Substitutions in a nanobody designed against a DUF2383 domain-containing protein

The target is a DUF2383 domain-containing protein from Paracoccaceae.

Target sequence: MEPNPLHPTLDADPSPTEALSELHTRLLDTVAGFDKALEKAEPDFARIVRAFLDLHRDHANATGDMLARAGHDPGRDGSVFGTVNRGLVEVRSWFDRIDIEQMDALVQAEKHLLEAFDIAIASIADDQRKAALGAMRDAQIALMDQHCPPS

Starting nanobody (VHH), numbered sequentially along the chain: QVQLQESGGGTVQPGGSLKLSCSAAPELMSSDYGMGWFRQAPGQEREFVAGIKWGNGITYYADSVKGRFTISRDNAMNAVYLQMNSVKAEDTAVYYCAAGRGFAAFFLSEDTDYWGQGTQVTVSS

The two are predicted to dock like this:
């Protein structure tokens, strides 16, 4: 079974903890990237970025709490390769491009997060945590519907 | 001491509507707090229904109630409301108002800081 490029760890059978850790890392990376985007944002765009930033901070805290309650960090801490470090770098670079609309960079970052939500939701068996992740994902989609143009 | 007080429960016919209210102590109205509703049917675990973050007004819903229930807030009255429309028999439960810092009150009952006393909603023909 070949990995799906949009969900490279799903077909490789990620543990619930691995999938949740990836989501948490992408949320932190997105928070850092959106903080950076505010430095150059015009007032109207800044309001939109702040709304998403508030959401992502809440979701980063929530996923962090879920990881802590699992008794986790991964016992494989520091041996979770590459993926975590890559997530921390990519989003801010999308806002550094002057030749790309800032709203388009925002939408790309949001889709990047939705991929991680999908993988985590598919991996977690606990009904309450699965429902919580689903509600977080839906809130993100609703905020995108409110502020982002249809592509 | 009572931090959250629910009201508005009662009996309603299937397909009908009911509005629940929850009054909160003023200190729970900071931008960091979320408020929401859980419900518990007999023999079931308490489950998330809907939540709202006080500072930004962003709302969250369980799949089972999306499109039928609406959560809202009133900053002046220190209150949150749950408008229940198109109710079904499966909505019968004790509904609890909940509050917590950050995200906890919305989704994970063990992370909720404050609970109301509960109000019974019964959907019967």
């Amino acid at each position: 079974m070949e990995p799906n490029p949009l969900h490279p760890t799903l077909d490789a059978d990620p543990s619930p903890t691995e999938a949740l850790s990836e989501l948490h890392t992408r949320l932190l990376d997105t928070v850092a990237g959106f903080d950076k985007a505010l430095e150059k944002a015009e007032p109207d765009f800044a309001r939109i970025v702040r709304a998403f930033l508030d959401l992502h901070r809440d979701h980063a805290n929530a996923t962090g709490d879920m990881l802590a309650r699992a008794g986790h960090d991964p016992g494989r801490d520091g041996s979770v390769f590459g993926t975590v470090n890559r997530g921390l770098v990519e989003v801010r670079s999308w806002f550094d491009r002057i030749d790309i609309e800032q709203m388009d960079a925002l939408v790309q970052a949001e889709k990047h997060l939705l991929e991680a939500f999908d993988i985590a939701i598919a991996s977690i068996a606990d009904d309450q945590r699965k429902a919580a992740l689903g509600a977080m994902r839906d809130a993100q989609i609703a905020l995108m519907d409110q502020h982002c143009p249809p592509s | 001491q009572v931090q959250l007080q629910e009201s508005g429960g009662g009996t309603v016919q299937p397909g009908g509507s009911l509005k629940l209210s929850c009054s909160a102590a003023p200190e729970l109205m900071s931008s960091d707090y979320g408020m929401g509703w859980f419900r518990q049917a007999p023999g079931q675990e308490r489950e998330f229904v809907a939540g709202i973050k006080w500072g930004n007004g962003i709302t969250y819903y369980a799949d089972s109630v999306k499109g039928r229930f609406t959560i809202s807030r009133d900053n002046a009255m220190n209150a949150v409301y749950l408008q229940m429309n198109s109710v079904k028999a499966e909505d019968t439960a004790v509904y609890y108002c909940a509050a917590g810092r950050g995200f906890a009150a919305f989704f994970l009952s063990e992370d909720t800081d404050y609970w109301g006393q509960g109000t019974q909603v019964t959907v019967s023909s």

All structures and binding effects described here come from computation, and none has been measured.

The first mutant, E110D, shortens an acidic side chain in the binder's CDR3, where Glu110 forms a salt bridge with the target's Arg129. Under E110D, the predicted affinity hardly moves. Asp110 keeps no lasting contact with the target, while the binder's Lys66 gains packing against target Asp138. The bridge may be worth little, as is common for ion pairs exposed to water. The starting sequence remains the working design.

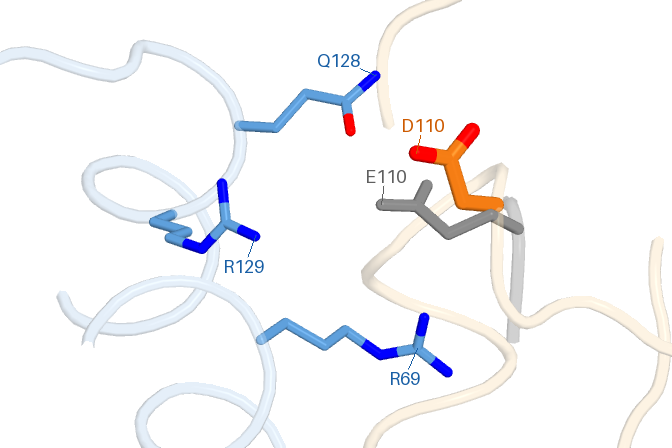
E110D near the target's Arg69, Gln128 and Arg129, with the old side chain in gray, the new one in orange and target residues in blue. The close-ups each come from a single predicted structure, whose polar contacts are dashed; the text counts only contacts that most of the models share.

F107L replaces Phe107, a CDR3 residue whose ring rests on the target's Ala132 and Ala135. Scoring of F107L against the target places its predicted affinity above that of the working design. Leu107 keeps Ala132 and exchanges Ala135 for Met136, and the neighboring binder residue Leu108 gains packing on target Met66. A branched aliphatic side chain probably fits this nonpolar helical surface better than a flat ring does. F107L is carried forward into the working design.

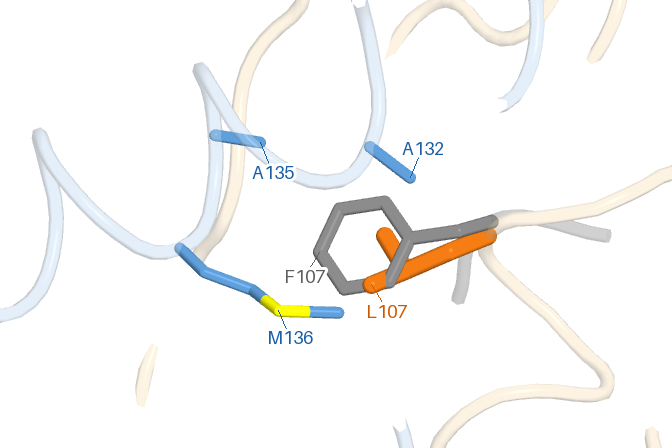
F107L with target residues Ala132, Ala135 and Met136.

M29L lies in CDR1, where Met29 has no persistent contact with the target. The substitution likely leaves complex formation unaffected. Leu29 makes no lasting contact either, so the predicted indifference is unsurprising for an exchange of similar nonpolar residues away from the interface. Met29 stays.

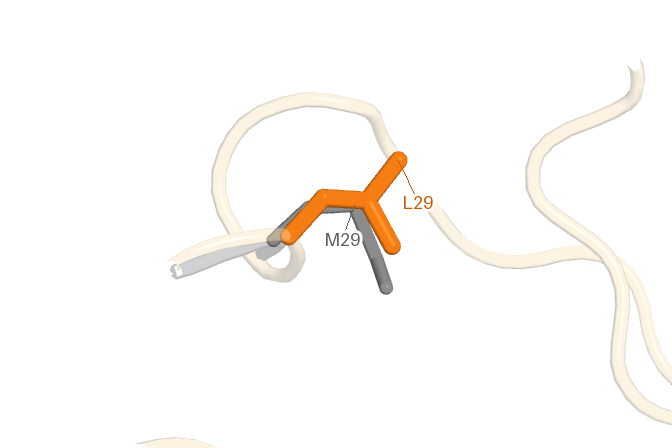
M29L, with no target residue close enough to be drawn.

L108R puts a positive charge in place of CDR3 Leu108, which packs against the target's Met66, Gln128 and Arg129. For the binder in complex with the target, this is predicted to be a strongly affinity-reducing change. Arg108 loses that packing and sits close to target Arg69, and the binder's Glu110 loses its salt bridge to Arg129. Charge repulsion on top of lost nonpolar contact is the likely cause, and the mutant is dropped.

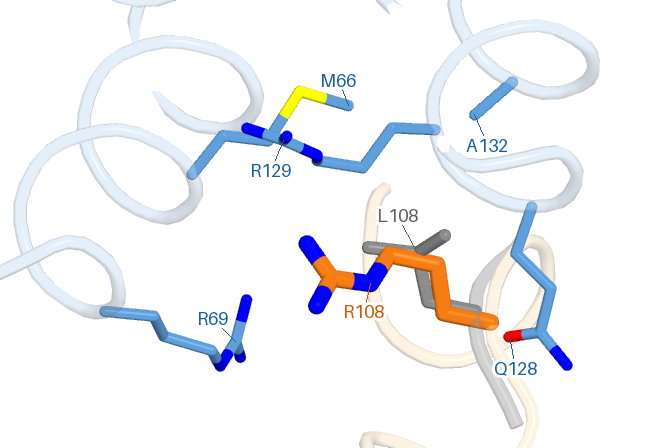
L108R with target residues Met66, Arg69, Gln128, Arg129 and Ala132.

L107N swaps the binder's Leu107, which lies against target Ala132 and Met136, for a polar residue of similar size. Under L107N, the predicted affinity falls steeply. The mutant cannot be placed reliably on the target, so there are no new contacts to interpret. An amide would plausibly give up hydrogen bonds to water here and find few replacements among nonpolar side chains. Leu107 is retained.

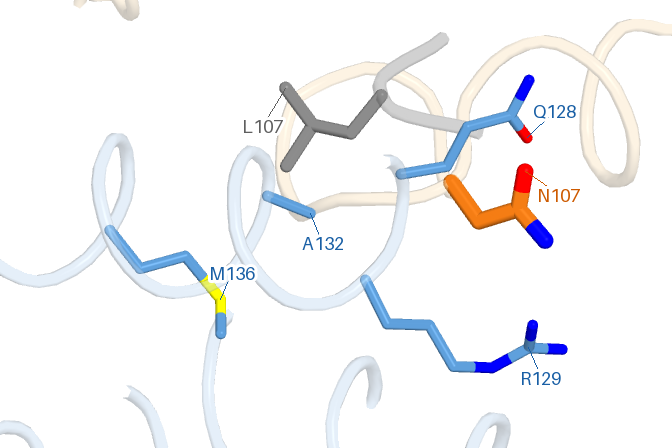
L107N with target residues Gln128, Arg129, Ala132 and Met136.

D111E lengthens CDR3 Asp111, the salt-bridge partner of the target's Arg69. Scoring puts the mutant about level with the working design in predicted affinity. Glu111 preserves the bridge and also packs against Arg69. The flexible arginine can apparently pair with an acid of either length, and the added packing brings no clear benefit. The working design keeps Asp111.

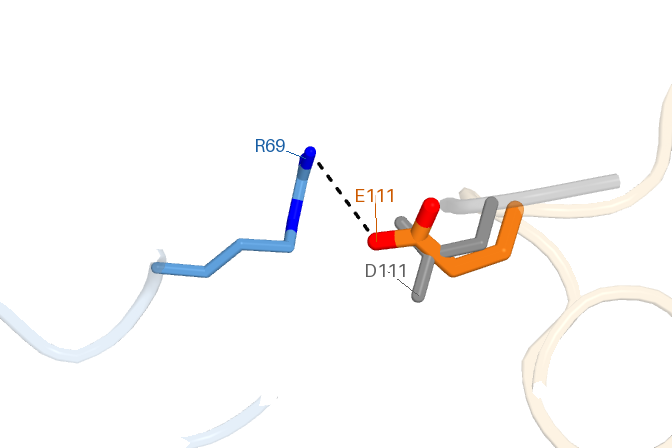
D111E with target residue Arg69.

Y60L changes Tyr60 in CDR2, which hydrogen-bonds to the target's His59 and packs against His59, Ala135, Met136 and Ala139. The substitution likely disfavors complex formation, and by a wide margin. No dependable binding pose emerges for the mutant. Leucine is nonpolar but has neither the hydroxyl nor the reach of the ring, which suggests that hydrophobicity alone is not enough at this site. Tyr60 stays.

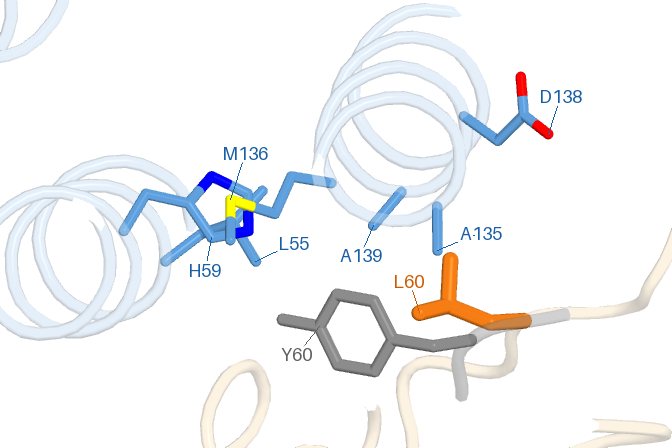
Y60L with target residues Leu55, His59, Ala135, Met136, Asp138 and Ala139.

L108Y introduces an aromatic ring where the binder's Leu108 meets target Met66, Gln128 and Arg129. In the modelled complex, this is an affinity-reducing change. Tyr108 touches the same residues, but the adjacent Leu107 loses its packing on target Met136. The contacts alone do not settle the cause, though the larger, more polar side chain may fit poorly and shift the loop. The mutant is not kept.

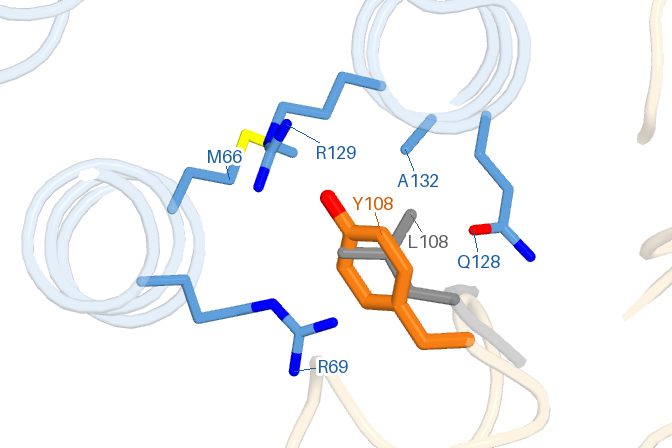
L108Y with target residues Met66, Arg69, Gln128, Arg129 and Ala132.

L108Q gives the same binder position an uncharged amide in place of the leucine that rests on Met66, Gln128 and Arg129 of the target. Under L108Q, the predicted affinity moves downward. Gln108 holds on to Met66 alone. The loss is smaller than with arginine, consistent with a site that prefers a nonpolar side chain and is especially unsuited to positive charge. Leu108 remains.

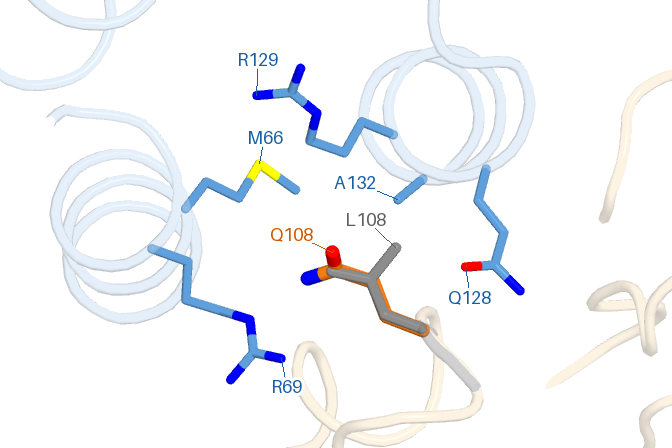
L108Q with target residues Met66, Arg69, Gln128, Arg129 and Ala132.

A104G removes the methyl group of CDR3 Ala104, which packs against the target's Ala62. Scoring leaves its predicted affinity roughly even with that of the working design. Gly104 has no stable target contact, and the binder's Leu107 no longer packs on Met136. Neither loss appears costly here, which also cautions against blaming the L108Y result on the Met136 contact alone. The working design is unchanged.

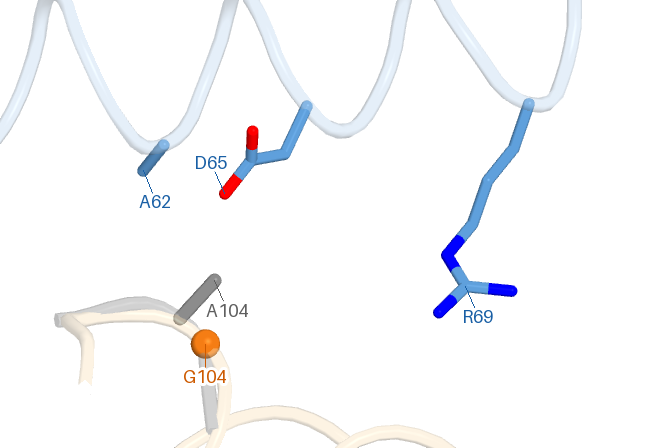
A104G with target residues Ala62, Asp65 and Arg69.

Y60P places proline at the binder's Tyr60, whose hydroxyl bonds to target His59 and whose ring also covers Ala135, Met136 and Ala139. The substitution is expected to disfavor complex formation severely. As with leucine, the position of the binder on the target becomes uncertain. Proline may distort the local backbone, but the simplest explanation for both mutants is the loss of the tyrosine's packing and hydrogen bond. Tyr60 is retained.

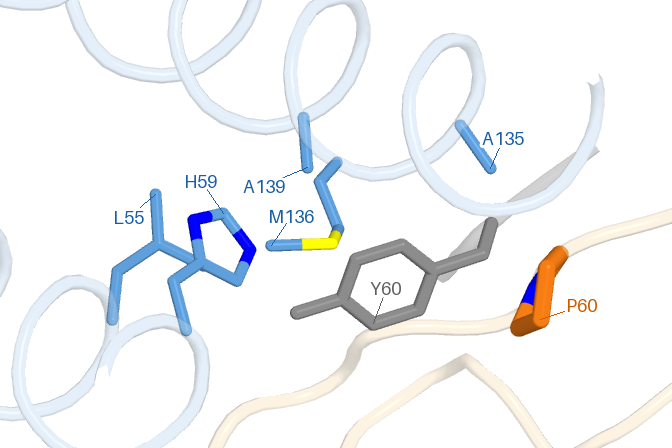
Y60P with target residues Leu55, His59, Ala135, Met136 and Ala139.

L108I exchanges the binder's Leu108, in contact with target Met66, Gln128 and Arg129, for its isomer. For the binder in complex with the target, this is predicted to be an affinity-neutral change. Ile108 packs on Arg129 and Ala132. Elsewhere in the binder, Asp111 gains packing on Arg69 and Leu107 loses Met136. Of the replacements tried at 108, only this aliphatic one matches leucine, so side-chain character seems to matter more than the exact partners. Leu108 stays.

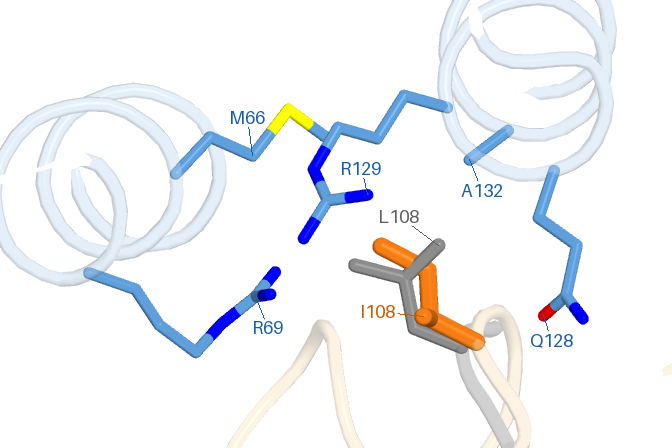
L108I with target residues Met66, Arg69, Gln128, Arg129 and Ala132.

F103A removes the ring of CDR3 Phe103, which packs against the target's Asp58, His59, Ala62 and Met136. Under F103A, the predicted affinity moves upward. Ala103 only grazes Asp58 and Ala62, and the binder's Leu107 loses contact with Ala132. Farther along the loop, however, Glu110 gains a backbone hydrogen bond to target Arg69, and Asp111 packs against the same arginine. The ring may have been propping CDR3 away from a better fit, so its many contacts were not necessarily helpful. F103A joins F107L in the working design.

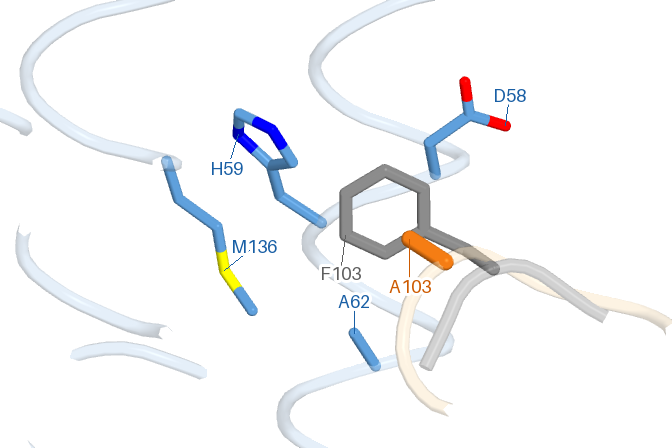
F103A with target residues Asp58, His59, Ala62 and Met136.

L107R substitutes a long, charged side chain for the binder's Leu107, which now packs on target Met136. Scoring places its predicted affinity far below that of the working design. The mutant has no trustworthy pose, so any explanation is tentative. Together with L107N, it suggests that this spot rejects polar groups, and the target's Arg69 and Arg129 may also repel an added positive charge. Leu107 is kept.

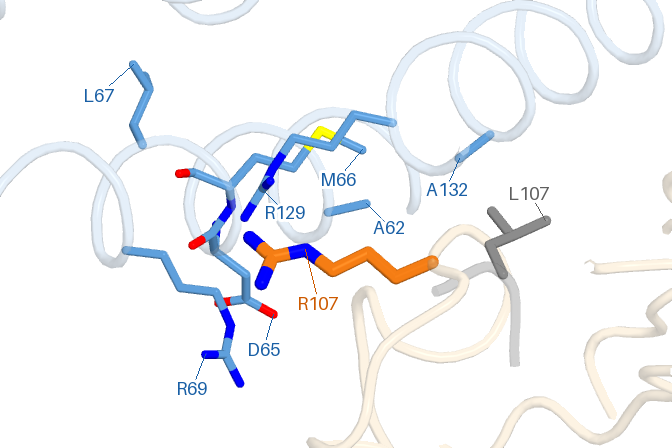
L107R laid onto the earlier design's pose, with target residues Ala62, Asp65, Met66, Leu67, Arg69, Arg129 and Ala132.

S109R enlarges CDR3 Ser109, which hydrogen-bonds to the target's Gln128. The substitution likely has little effect on complex formation. Arg109 packs on Gln128 and bonds to it through the backbone. The binder's Glu110 gains a hydrogen bond to Gln128 but loses its salt bridge to Arg129, and Asp111 loses its packing on Arg69. These gains and losses may cancel, and position 109 seems to have room for a charge that its two preceding neighbors cannot accept. Ser109 stays.

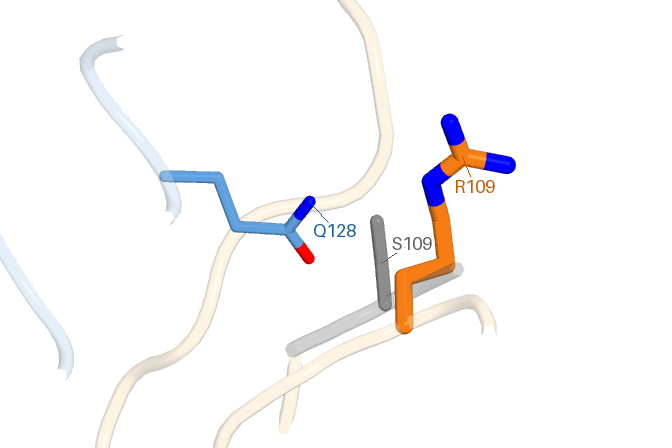
S109R with target residue Gln128.

L107V shortens the binder's Leu107, which rests on target Met136, while keeping it nonpolar. In the modelled complex, this is an affinity-reducing change. Val107 packs on Ala132 instead of Met136, and the binder's Asp111 loses its packing on Arg69. The penalty is milder than for asparagine or arginine, so valine probably has suitable chemistry but too little reach. The mutant is not carried forward.

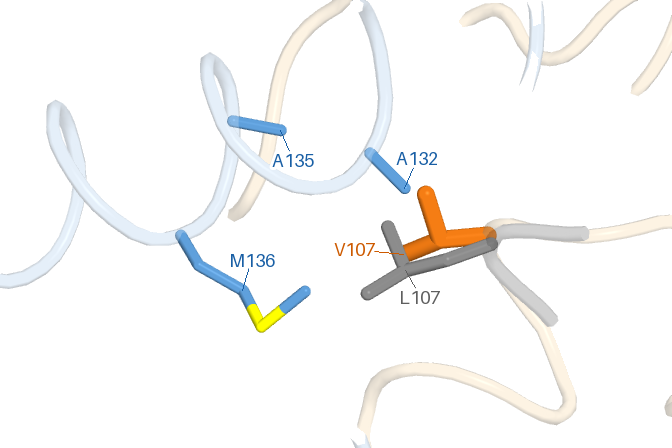
L107V with target residues Ala132, Ala135 and Met136.

The best design overall is F103A+F107L, whose predicted affinity is far above that of the starting nanobody and whose interface is modelled with confidence.

Final sequence: QVQLQESGGGTVQPGGSLKLSCSAAPELMSSDYGMGWFRQAPGQEREFVAGIKWGNGITYYADSVKGRFTISRDNAMNAVYLQMNSVKAEDTAVYYCAAGRGAAAFLLSEDTDYWGQGTQVTVSS

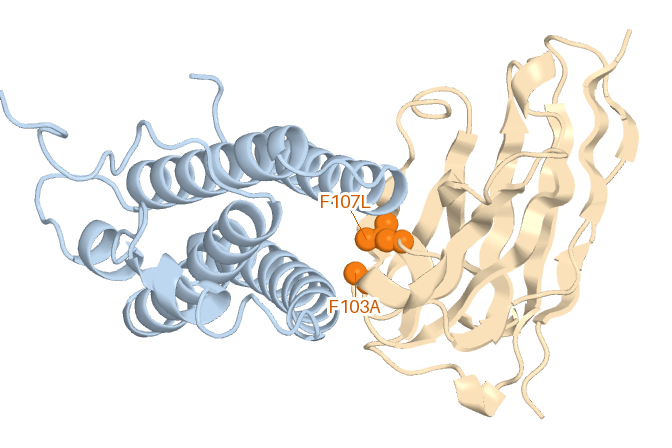
The whole final complex, with the target in pale blue, the binder in pale orange and the side chains that differ from the start as orange spheres.

On this helical target surface, the predictions favor an interface carried by binder positions 60, 107 and 108. Position 60 favors tyrosine, which bonds to target His59 and covers Ala135, Met136 and Ala139. Position 107, against Met136, favors leucine over both the bulkier phenylalanine and the shorter valine. Position 108, beside Met66, Arg129 and Ala132, favors leucine or isoleucine. At 103, a small alanine is preferred to phenylalanine, apparently because it lets CDR3 settle against Arg69.

The surrounding positions look more forgiving. Either acid at binder position 111 pairs with target Arg69, and the bridge from Glu110 to Arg129 can be lost at little predicted cost. Positions 29, 104 and 109 each tolerate the substitution tried. The binder's Lys53 and Lys66 form salt bridges with target Asp58 and Asp138, its Ile58 packs on Leu55, and its Asp63 lies near the like-charged Asp138, but none of these is varied, so their contributions are unknown.

The predictions argue against leucine or proline at 60, aromatic bulk at 103, 107 or 108, and polar side chains at 107 or 108, above all asparagine at 107 and arginine at either position.